An arginine at the head of a run of hydrophobic strand residues was the most distinctive feature of the site. The target was a short-chain dehydrogenase/reductase family oxidoreductase from Actinomycetes, possibly a single domain of it, and the binder was a 73-residue miniprotein.

Target sequence: MSSVLITGASKGIGRAIAVELAGRGHRVVATARQPETLADLDVDQRLRLDVTDQDSVDRAVEAAGSIDVLVSNAGATLRAPLESVPLSEVEKLFQLNTFGALRVAQAVLPAMRRVRLAVVQRLGQEGFVSDRSPRHR

Starting design: MSDYEVPEVDEDGNVSEAAFSEALELVFELFPLDENDSVELVHATRLGDDLYGFIFHVRTDDDVERVTVVESD

In silico complex, binder last:
Amino acid sequence: MSSVLITGASKGIGRAIAVELAGRGHRVVATARQPETLADLDVDQRLRLDVTDQDSVDRAVEAAGSIDVLVSNAGATLRAPLESVPLSEVEKLFQLNTFGALRVAQAVLPAMRRVRLAVVQRLGQEGFVSDRSPRHR
Amino acid sequence: MSDYEVPEVDEDGNVSEAAFSEALELVFELFPLDENDSVELVHATRLGDDLYGFIFHVRTDDDVERVTVVESD
């Protein structure tokens, strides 16, 4: 059983991870920029965390307490064909995502007894046609 | 456990089998996968003393997630 801090838990994969880990009996601290979006999650703690705001990060990490695993899911993804976007804009987006993830990691890692960090990024789907193996549900 | 694609671990001798196992276990904790999903190790490297980085691609239905795991042994 681990204590897990999740950034970007309001929707998508971050929310799914929060639900799954809580269902397995982990202590889940779910965070989002707008914590009211977490209100219906059955998790141990729900905190406001804006990865672009150092004070917000520090307050959330202090409130979360001891954390064994950081799941860094907050960020932005480029959703345009790469040939249509100048390289400088792509680089800027990556640097912004990296700085946000680094800010949270730098706040959490000093108190971790062992480093366990997962950064989750949705890869772009535009231009990616249905040549994947199908999954039946 | 169902079969899934697990690529070769870095051959430079700096990647711990224990750290890889722990990283892969974390991926399975984060993603409730079935037989039709896959996890692929894209990159593995040593970042420092007992510190390792792993990049996985997790494929489900219409989604591909890049999961970067940094783990100390």

Binding was never measured, and all structures and outcomes described here were computational predictions.

That arginine, the target's Arg116, began a strand against which the binder's third strand paired, while the binder's first helix and the following loop lay against the target's Ile13, Ile17 and Glu20. Each variant introduced one replacement into the working design, the best obtained up to that point, and was compared with it.

## Variant 1: V67F

What was modeled first was V67F, and it appeared to impair binding severely. Val67, in the binder's third strand, had packed against the target's Val120. With phenylalanine there, the complex could not be placed reliably, perhaps because the ring was too large for the space. The valine was kept.

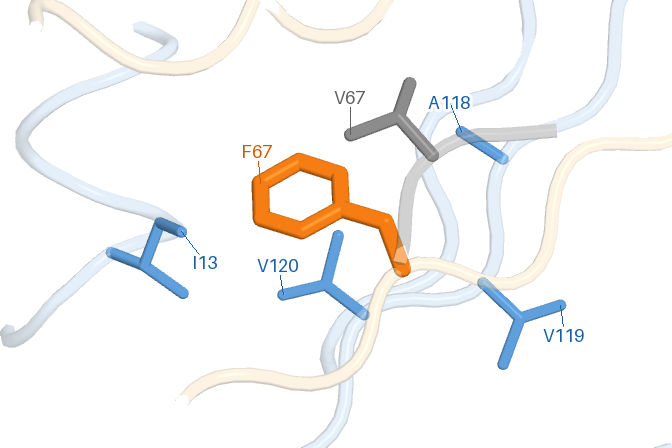
V67F near the target's Ile13, Ala118, Val119 and Val120, with the old side chain in gray, the new one in orange and target residues in blue. The close-ups each come from a single predicted structure, whose polar contacts are dashed; some don't hold up in repeat predictions, and the text doesn't count them.

## Variant 2: L30M

As for L30M, the binder was predicted to hold the target more tightly. Leu30, in the first helix, had rested on the target's Ile17, whereas methionine also reached Leu21 and Ala118. Its longer, flexible chain probably fitted better between the target's helix and strand.

The binder also shifted: its Glu29 gained hydrogen bonds with the target's Arg24 and His26, its Ser72 gained a backbone hydrogen bond with Arg114, and its Glu22 lost a salt bridge to Arg116. This variant became the working design.

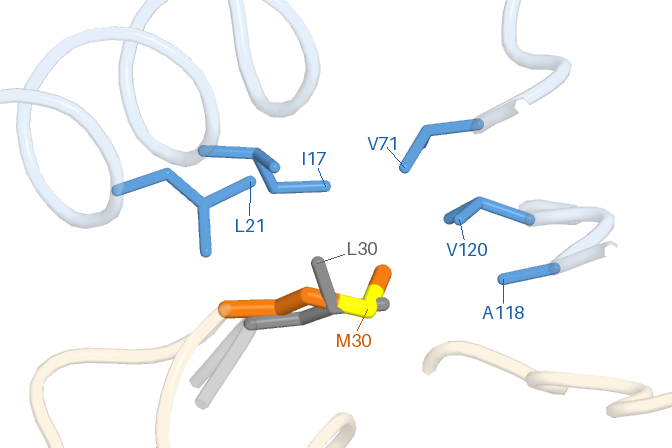
L30M among the target's Ile17, Leu21, Val71, Ala118 and Val120.

## Variant 3: E29Y

Once E29Y was introduced, the predicted interaction weakened sharply. Glu29, in the binder's first helix, had packed against the target's Arg24, made a backbone hydrogen bond with it and hydrogen-bonded to His26. Tyrosine gave no dependable model of the complex, suggesting that a bulky, neutral ring could not stand in for a carboxylate at this basic patch. It was discarded.

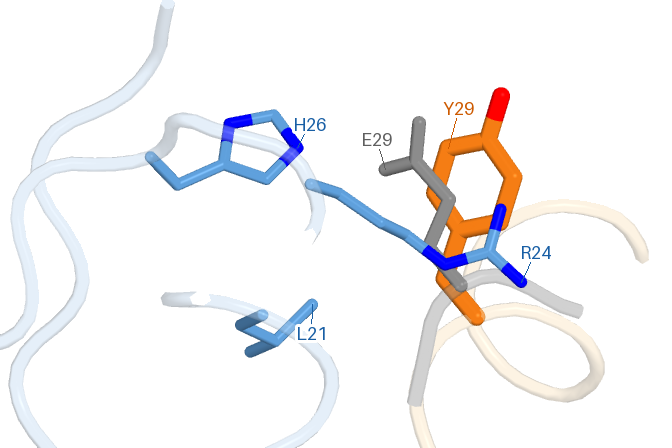
E29Y beside the target's Leu21, Arg24 and His26.

## Variant 4: E71N

Modeling E71N appeared to leave binding essentially unaffected. Glu71, late in the binder's third strand, had formed salt bridges with the target's Arg114 and Arg116, and the neutral asparagine retained only the packing against Arg116. These charge pairs apparently added little, as is common where water competes for them. The working design stayed as it was.

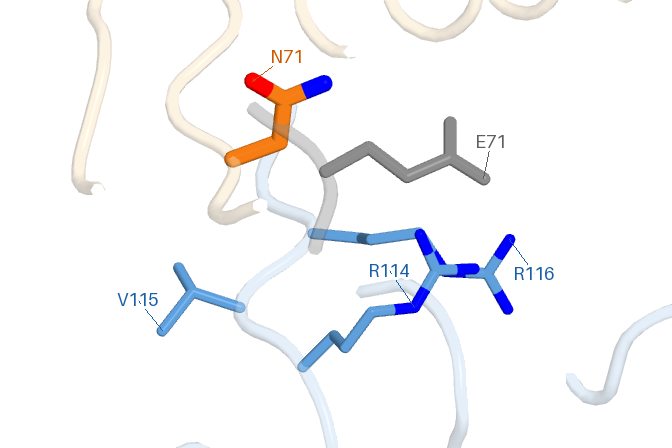
E71N with the target's Arg114, Val115 and Arg116.

## Variant 5: V67S

In the case of V67S, the binder was expected to bind far more loosely. The packing of its Val67 on the target's Val120 gave way to an uncertain binding mode, and serine was rejected. Since both a larger and a smaller, polar side chain had this effect, the position seemed to need a compact hydrophobic residue, perhaps also for valine's preference for strands.

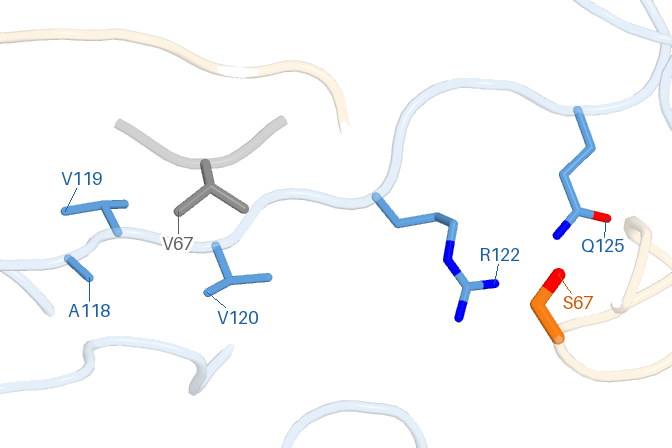
V67S, laid onto the earlier design's pose, near the target's Ala118, Val119, Val120, Arg122 and Gln125.

## Variant 6: D61V

After D61V was introduced, the modeled interaction persisted much as before. Neither aspartate nor valine at this binder loop position touched the target consistently, which probably explained why removing the charge mattered little. The replacement was not carried forward.

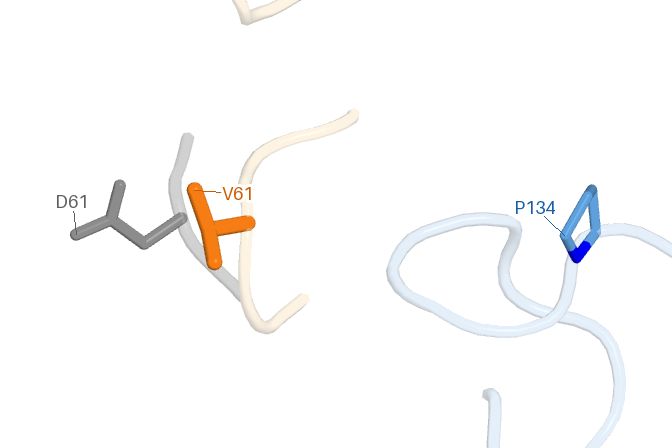
D61V with the target's Pro134.

## Variant 7: E65Y

The replacement modeled here was E65Y, and it appeared to enhance binding. Glu65, in the binder's third strand, had packed against the target's Ile13 and Arg122 and hydrogen-bonded to the Arg122 backbone. Tyrosine kept the packing but lost the hydrogen bond, and the binder's Ser72 lost its backbone bond to the target's Arg114.

The contacts alone did not explain the gain, although a broad aromatic ring may have covered the isoleucine and the arginine's aliphatic stem more fully. This variant became the working design.

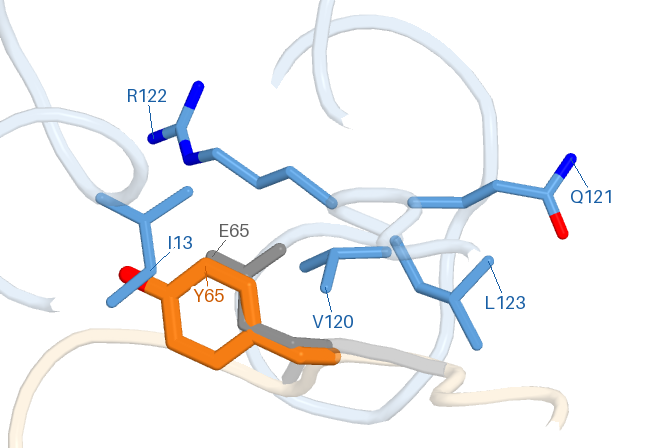
E65Y among the target's Ile13, Val120, Gln121, Arg122 and Leu123.

## Variant 8: E40R

With E40R, the binder was predicted to hold the target about as well as the working design did. This position in its first strand made no lasting contact with the target before or after the charge reversal, and the glutamate was retained.

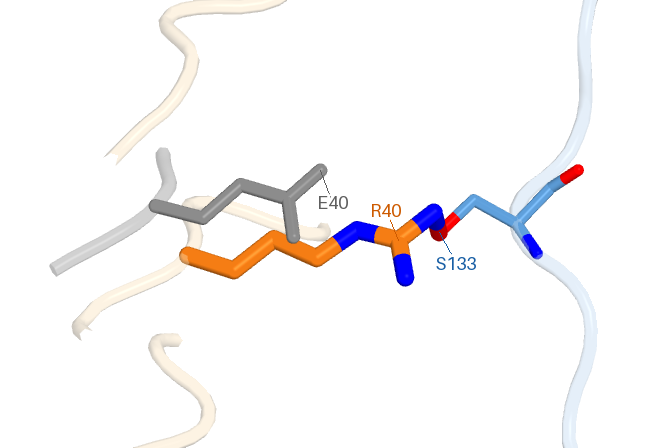
E40R with the target's Ser133.

## Variant 9: R66W

Once R66W was in place, the computed interaction weakened. Arg66, in the binder's third strand, had paired with the backbone of the target's Gln121 and packed against both Gln121 and Leu123. Tryptophan preserved the pairing and the Leu123 contact but no longer packed on Gln121, and the binder's Asp63 stopped packing on the target's Arg122. The rigid ring seemed a poorer fit than arginine's flexible chain and was not adopted.

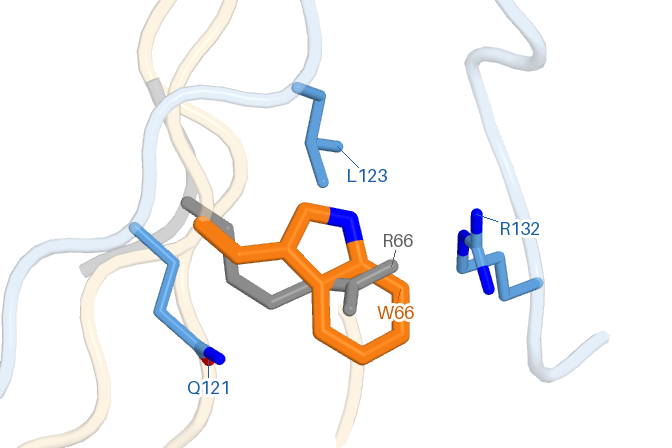
R66W near the target's Gln121, Leu123 and Arg132.

## Variant 10: R66Y

What was modeled in this case was R66Y, and it appeared to impair binding. Tyrosine kept the backbone pairing and packed on the target's Leu123 and, newly, Val90. As with tryptophan, however, the packing on Gln121 disappeared, along with that of the binder's Asp63 on the target's Arg122. The shared losses suggested that aromatic rings sat poorly here, and arginine was kept.

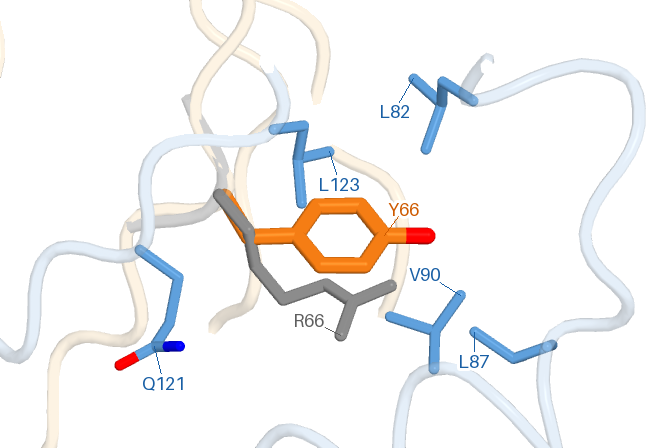
R66Y, with the old binder laid onto the new pose, near the target's Leu82, Leu87, Val90, Gln121 and Leu123.

## Variant 11: F28Y

As for F28Y, predicted binding was close to that of the working design. Phe28, in the binder's first helix, only grazed the target's Arg24, and tyrosine did likewise. The added hydroxyl found no evident partner on the target, and the replacement was set aside.

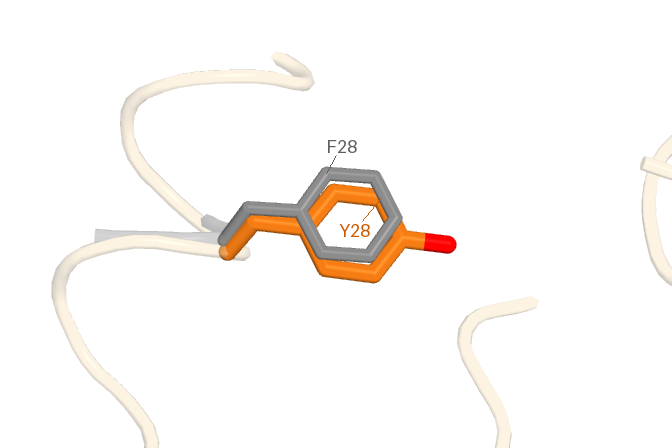
F28Y, with no target residue near enough to be drawn.

## Variant 12: S72L

When S72L was introduced, the predicted interaction weakened greatly. Ser72, at the end of the binder's third strand, had paired with the backbone of the target's Val115, packed against that residue and made a further hydrogen bond to its backbone. Leucine kept the pairing and packing but, lacking a hydroxyl, lost the further bond. That loss was a likely contributor, and serine was retained.

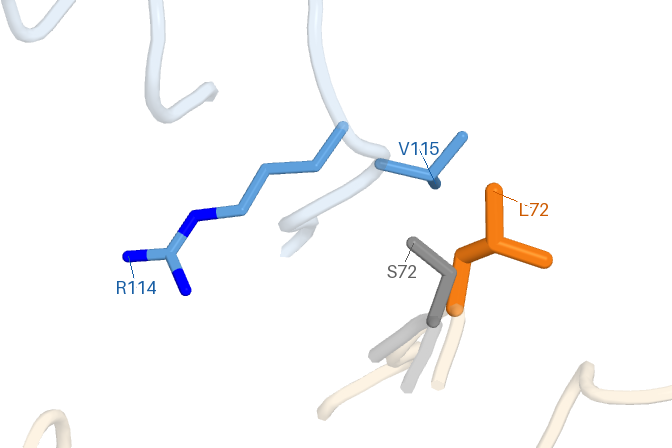
S72L beside the target's Arg114 and Val115.

## Variant 13: S72A

Modeling S72A appeared to impair binding, though less severely than leucine had. Alanine likewise kept the pairing and packing with the target's Val115 while losing the additional hydrogen bond, and it was not adopted. Because alanine added no bulk, the result pointed to the serine hydroxyl itself, with leucine's size perhaps imposing a further cost.

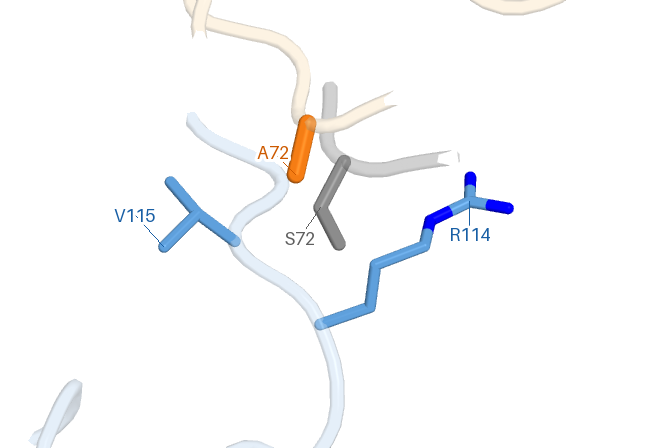
S72A beside the target's Arg114 and Val115.

## Variant 14: D63H

With D63H, the binder was expected to hold the target more loosely. Asp63, in the loop before its third strand, had packed against the target's Arg122 and formed a salt bridge with it. Histidine preserved only the packing, suggesting that the negative charge mattered at this end of the strand. The aspartate stayed.

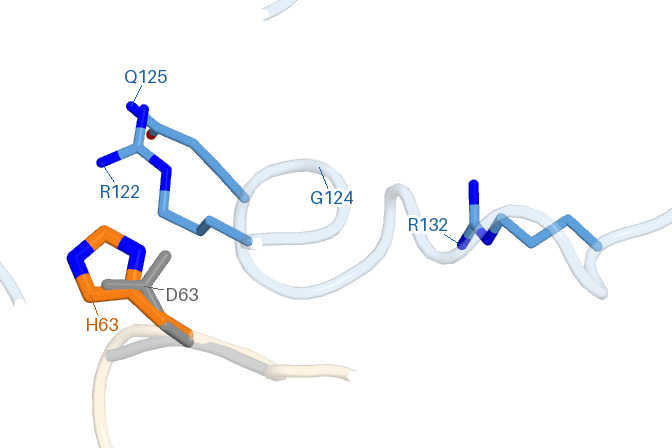
D63H near the target's Arg122, Gly124, Gln125 and Arg132.

## Variant 15: M30S

Once M30S was introduced, the modeled interaction weakened. The binder's Met30 had packed against the target's Ile17, Leu21, Val71 and Ala118, whereas serine reached only Ile17. The binder's Phe31, Pro32 and Tyr65 gained contacts with the target's Ile17, Ala16 and Val120, respectively, but these apparently did not make up for the vacated hydrophobic pocket. Methionine was kept.

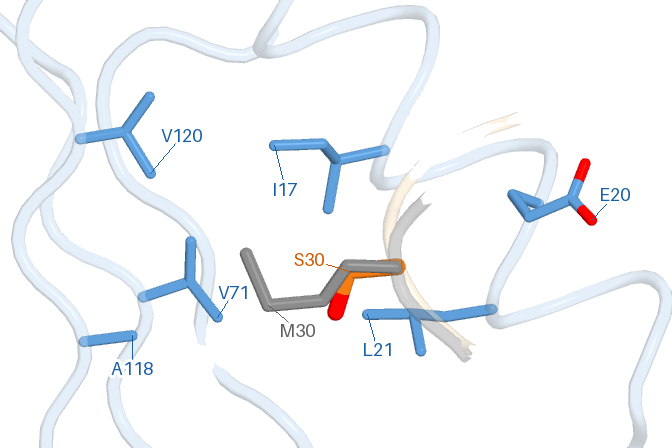
M30S among the target's Ile17, Glu20, Leu21, Val71, Ala118 and Val120.

## Variant 16: F31L

The model of F31L appeared to leave binding largely unaffected. Phe31, in the loop after the binder's first helix, had packed on the target's Ile13, and leucine touched both Ile13 and Ile17. The binder's Pro32 also met the target's Ala16, and its Ser72 regained the backbone bond to Arg114. Either hydrophobic residue seemed adequate, and the working design was unchanged.

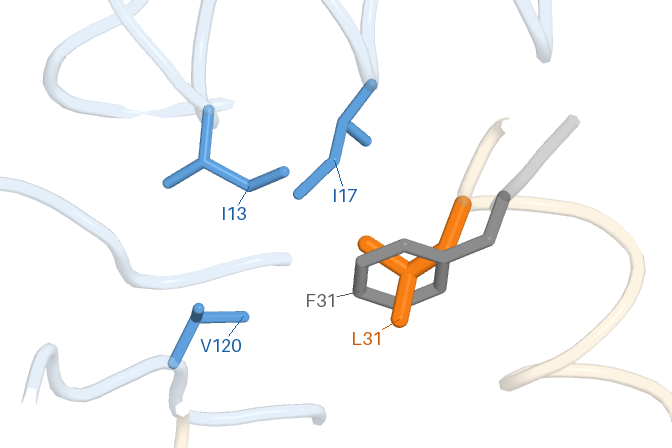
F31L near the target's Ile13, Ile17 and Val120.

## Variant 17: E71D

In the case of E71D, predicted binding roughly matched that of the working design. The shorter aspartate lost the salt bridges to the target's Arg114 and Arg116 and only brushed Val115 and Arg116, while the binder's Ser72 gained a backbone bond to Arg114. As with asparagine, those bridges seemed dispensable. The replacement was not carried forward.

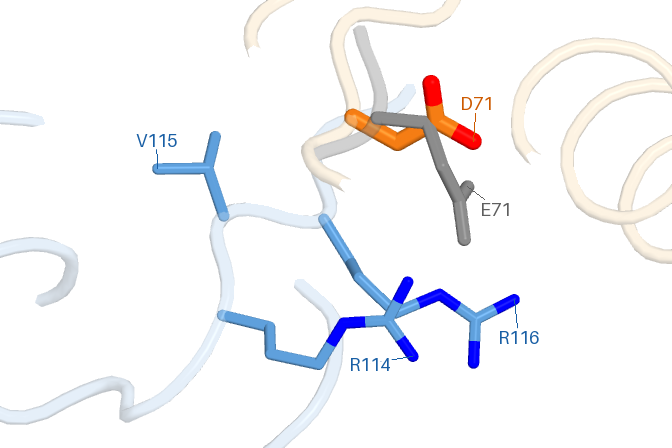
E71D with the target's Arg114, Val115 and Arg116.

## Variant 18: M30L

When M30L restored the original leucine, the predicted interaction weakened markedly. Leucine packed on the target's Ile17 and Leu21 but missed Val71 and Ala118, and the binder's Glu29 lost its backbone bond with the target's Arg24. Methionine's reach again seemed important, and it was retained. The contacts did not explain why leucine fared worse than serine, which touched even less.

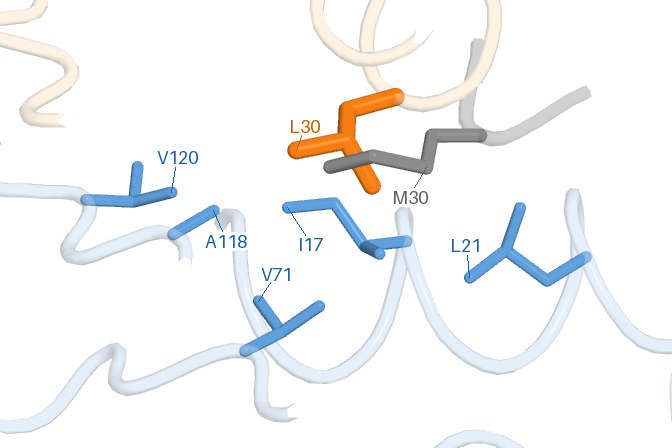
M30L among the target's Ile17, Leu21, Val71, Ala118 and Val120.

## Variant 19: R59T

What was modeled here was R59T, and it appeared to leave binding about the same. Neither residue at this position in the binder's second strand engaged the target steadily. The binder's Val70 ceased to pack on the target's Leu117, at no evident cost, and arginine was kept.

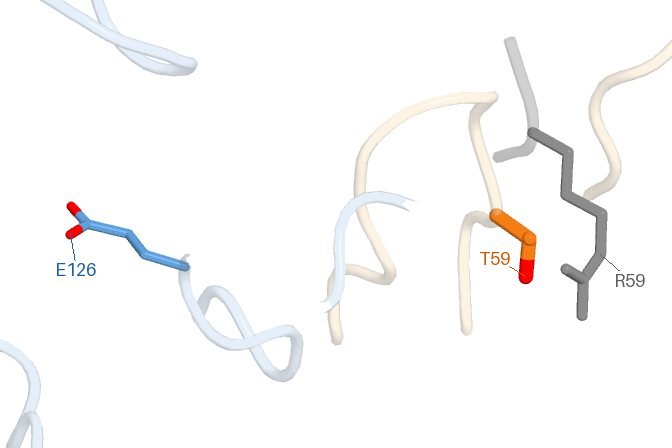
R59T with the target's Glu126.

## The final design and the target's preferences

The best design overall carried L30M and E65Y. It was predicted to bind far better than the starting design, and its interface was modeled with confidence.

Final design: MSDYEVPEVDEDGNVSEAAFSEALELVFEMFPLDENDSVELVHATRLGDDLYGFIFHVRTDDDVYRVTVVESD

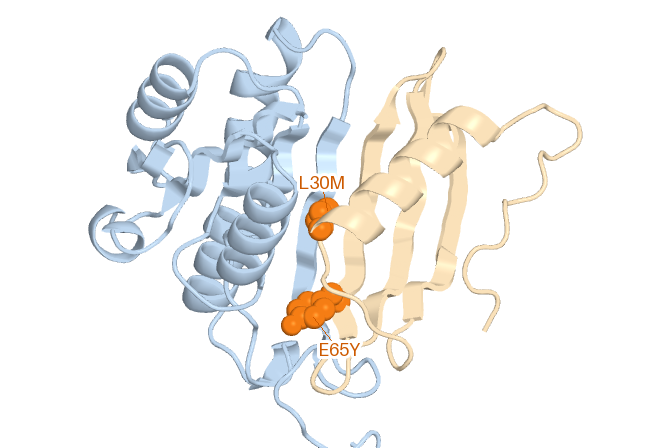
The whole final complex, with the target in pale blue, the binder in pale orange and the side chains that differ from the start as orange spheres.

The predictions favored a binder strand paired along the target from Val115 to Gly124, through the backbones of the binder's Val64, Arg66, Thr68, Val70 and Ser72. Along this stretch they favored an acid at binder position 63 facing the target's Arg122, tyrosine at 65 over Ile13 and Arg122, a long, flexible arginine at 66 against Gln121 and Leu123, a compact valine at 67, and a serine hydroxyl at 72 for the Val115 backbone. In the binder's helix they favored methionine at 30, reaching the target's Ile17, Leu21, Val71 and Ala118, and glutamate at 29 beside Arg24 and His26.

Binder position 31 accepted either hydrophobic residue, the salt bridges from 71 seemed optional, and replacements at 28, 40, 59 and 61 made little predicted difference. The models argued against aromatic rings at binder positions 29, 66 and 67, serine at 67, shorter side chains at 30, and the loss of either the charge at 63 or the hydroxyl at 72.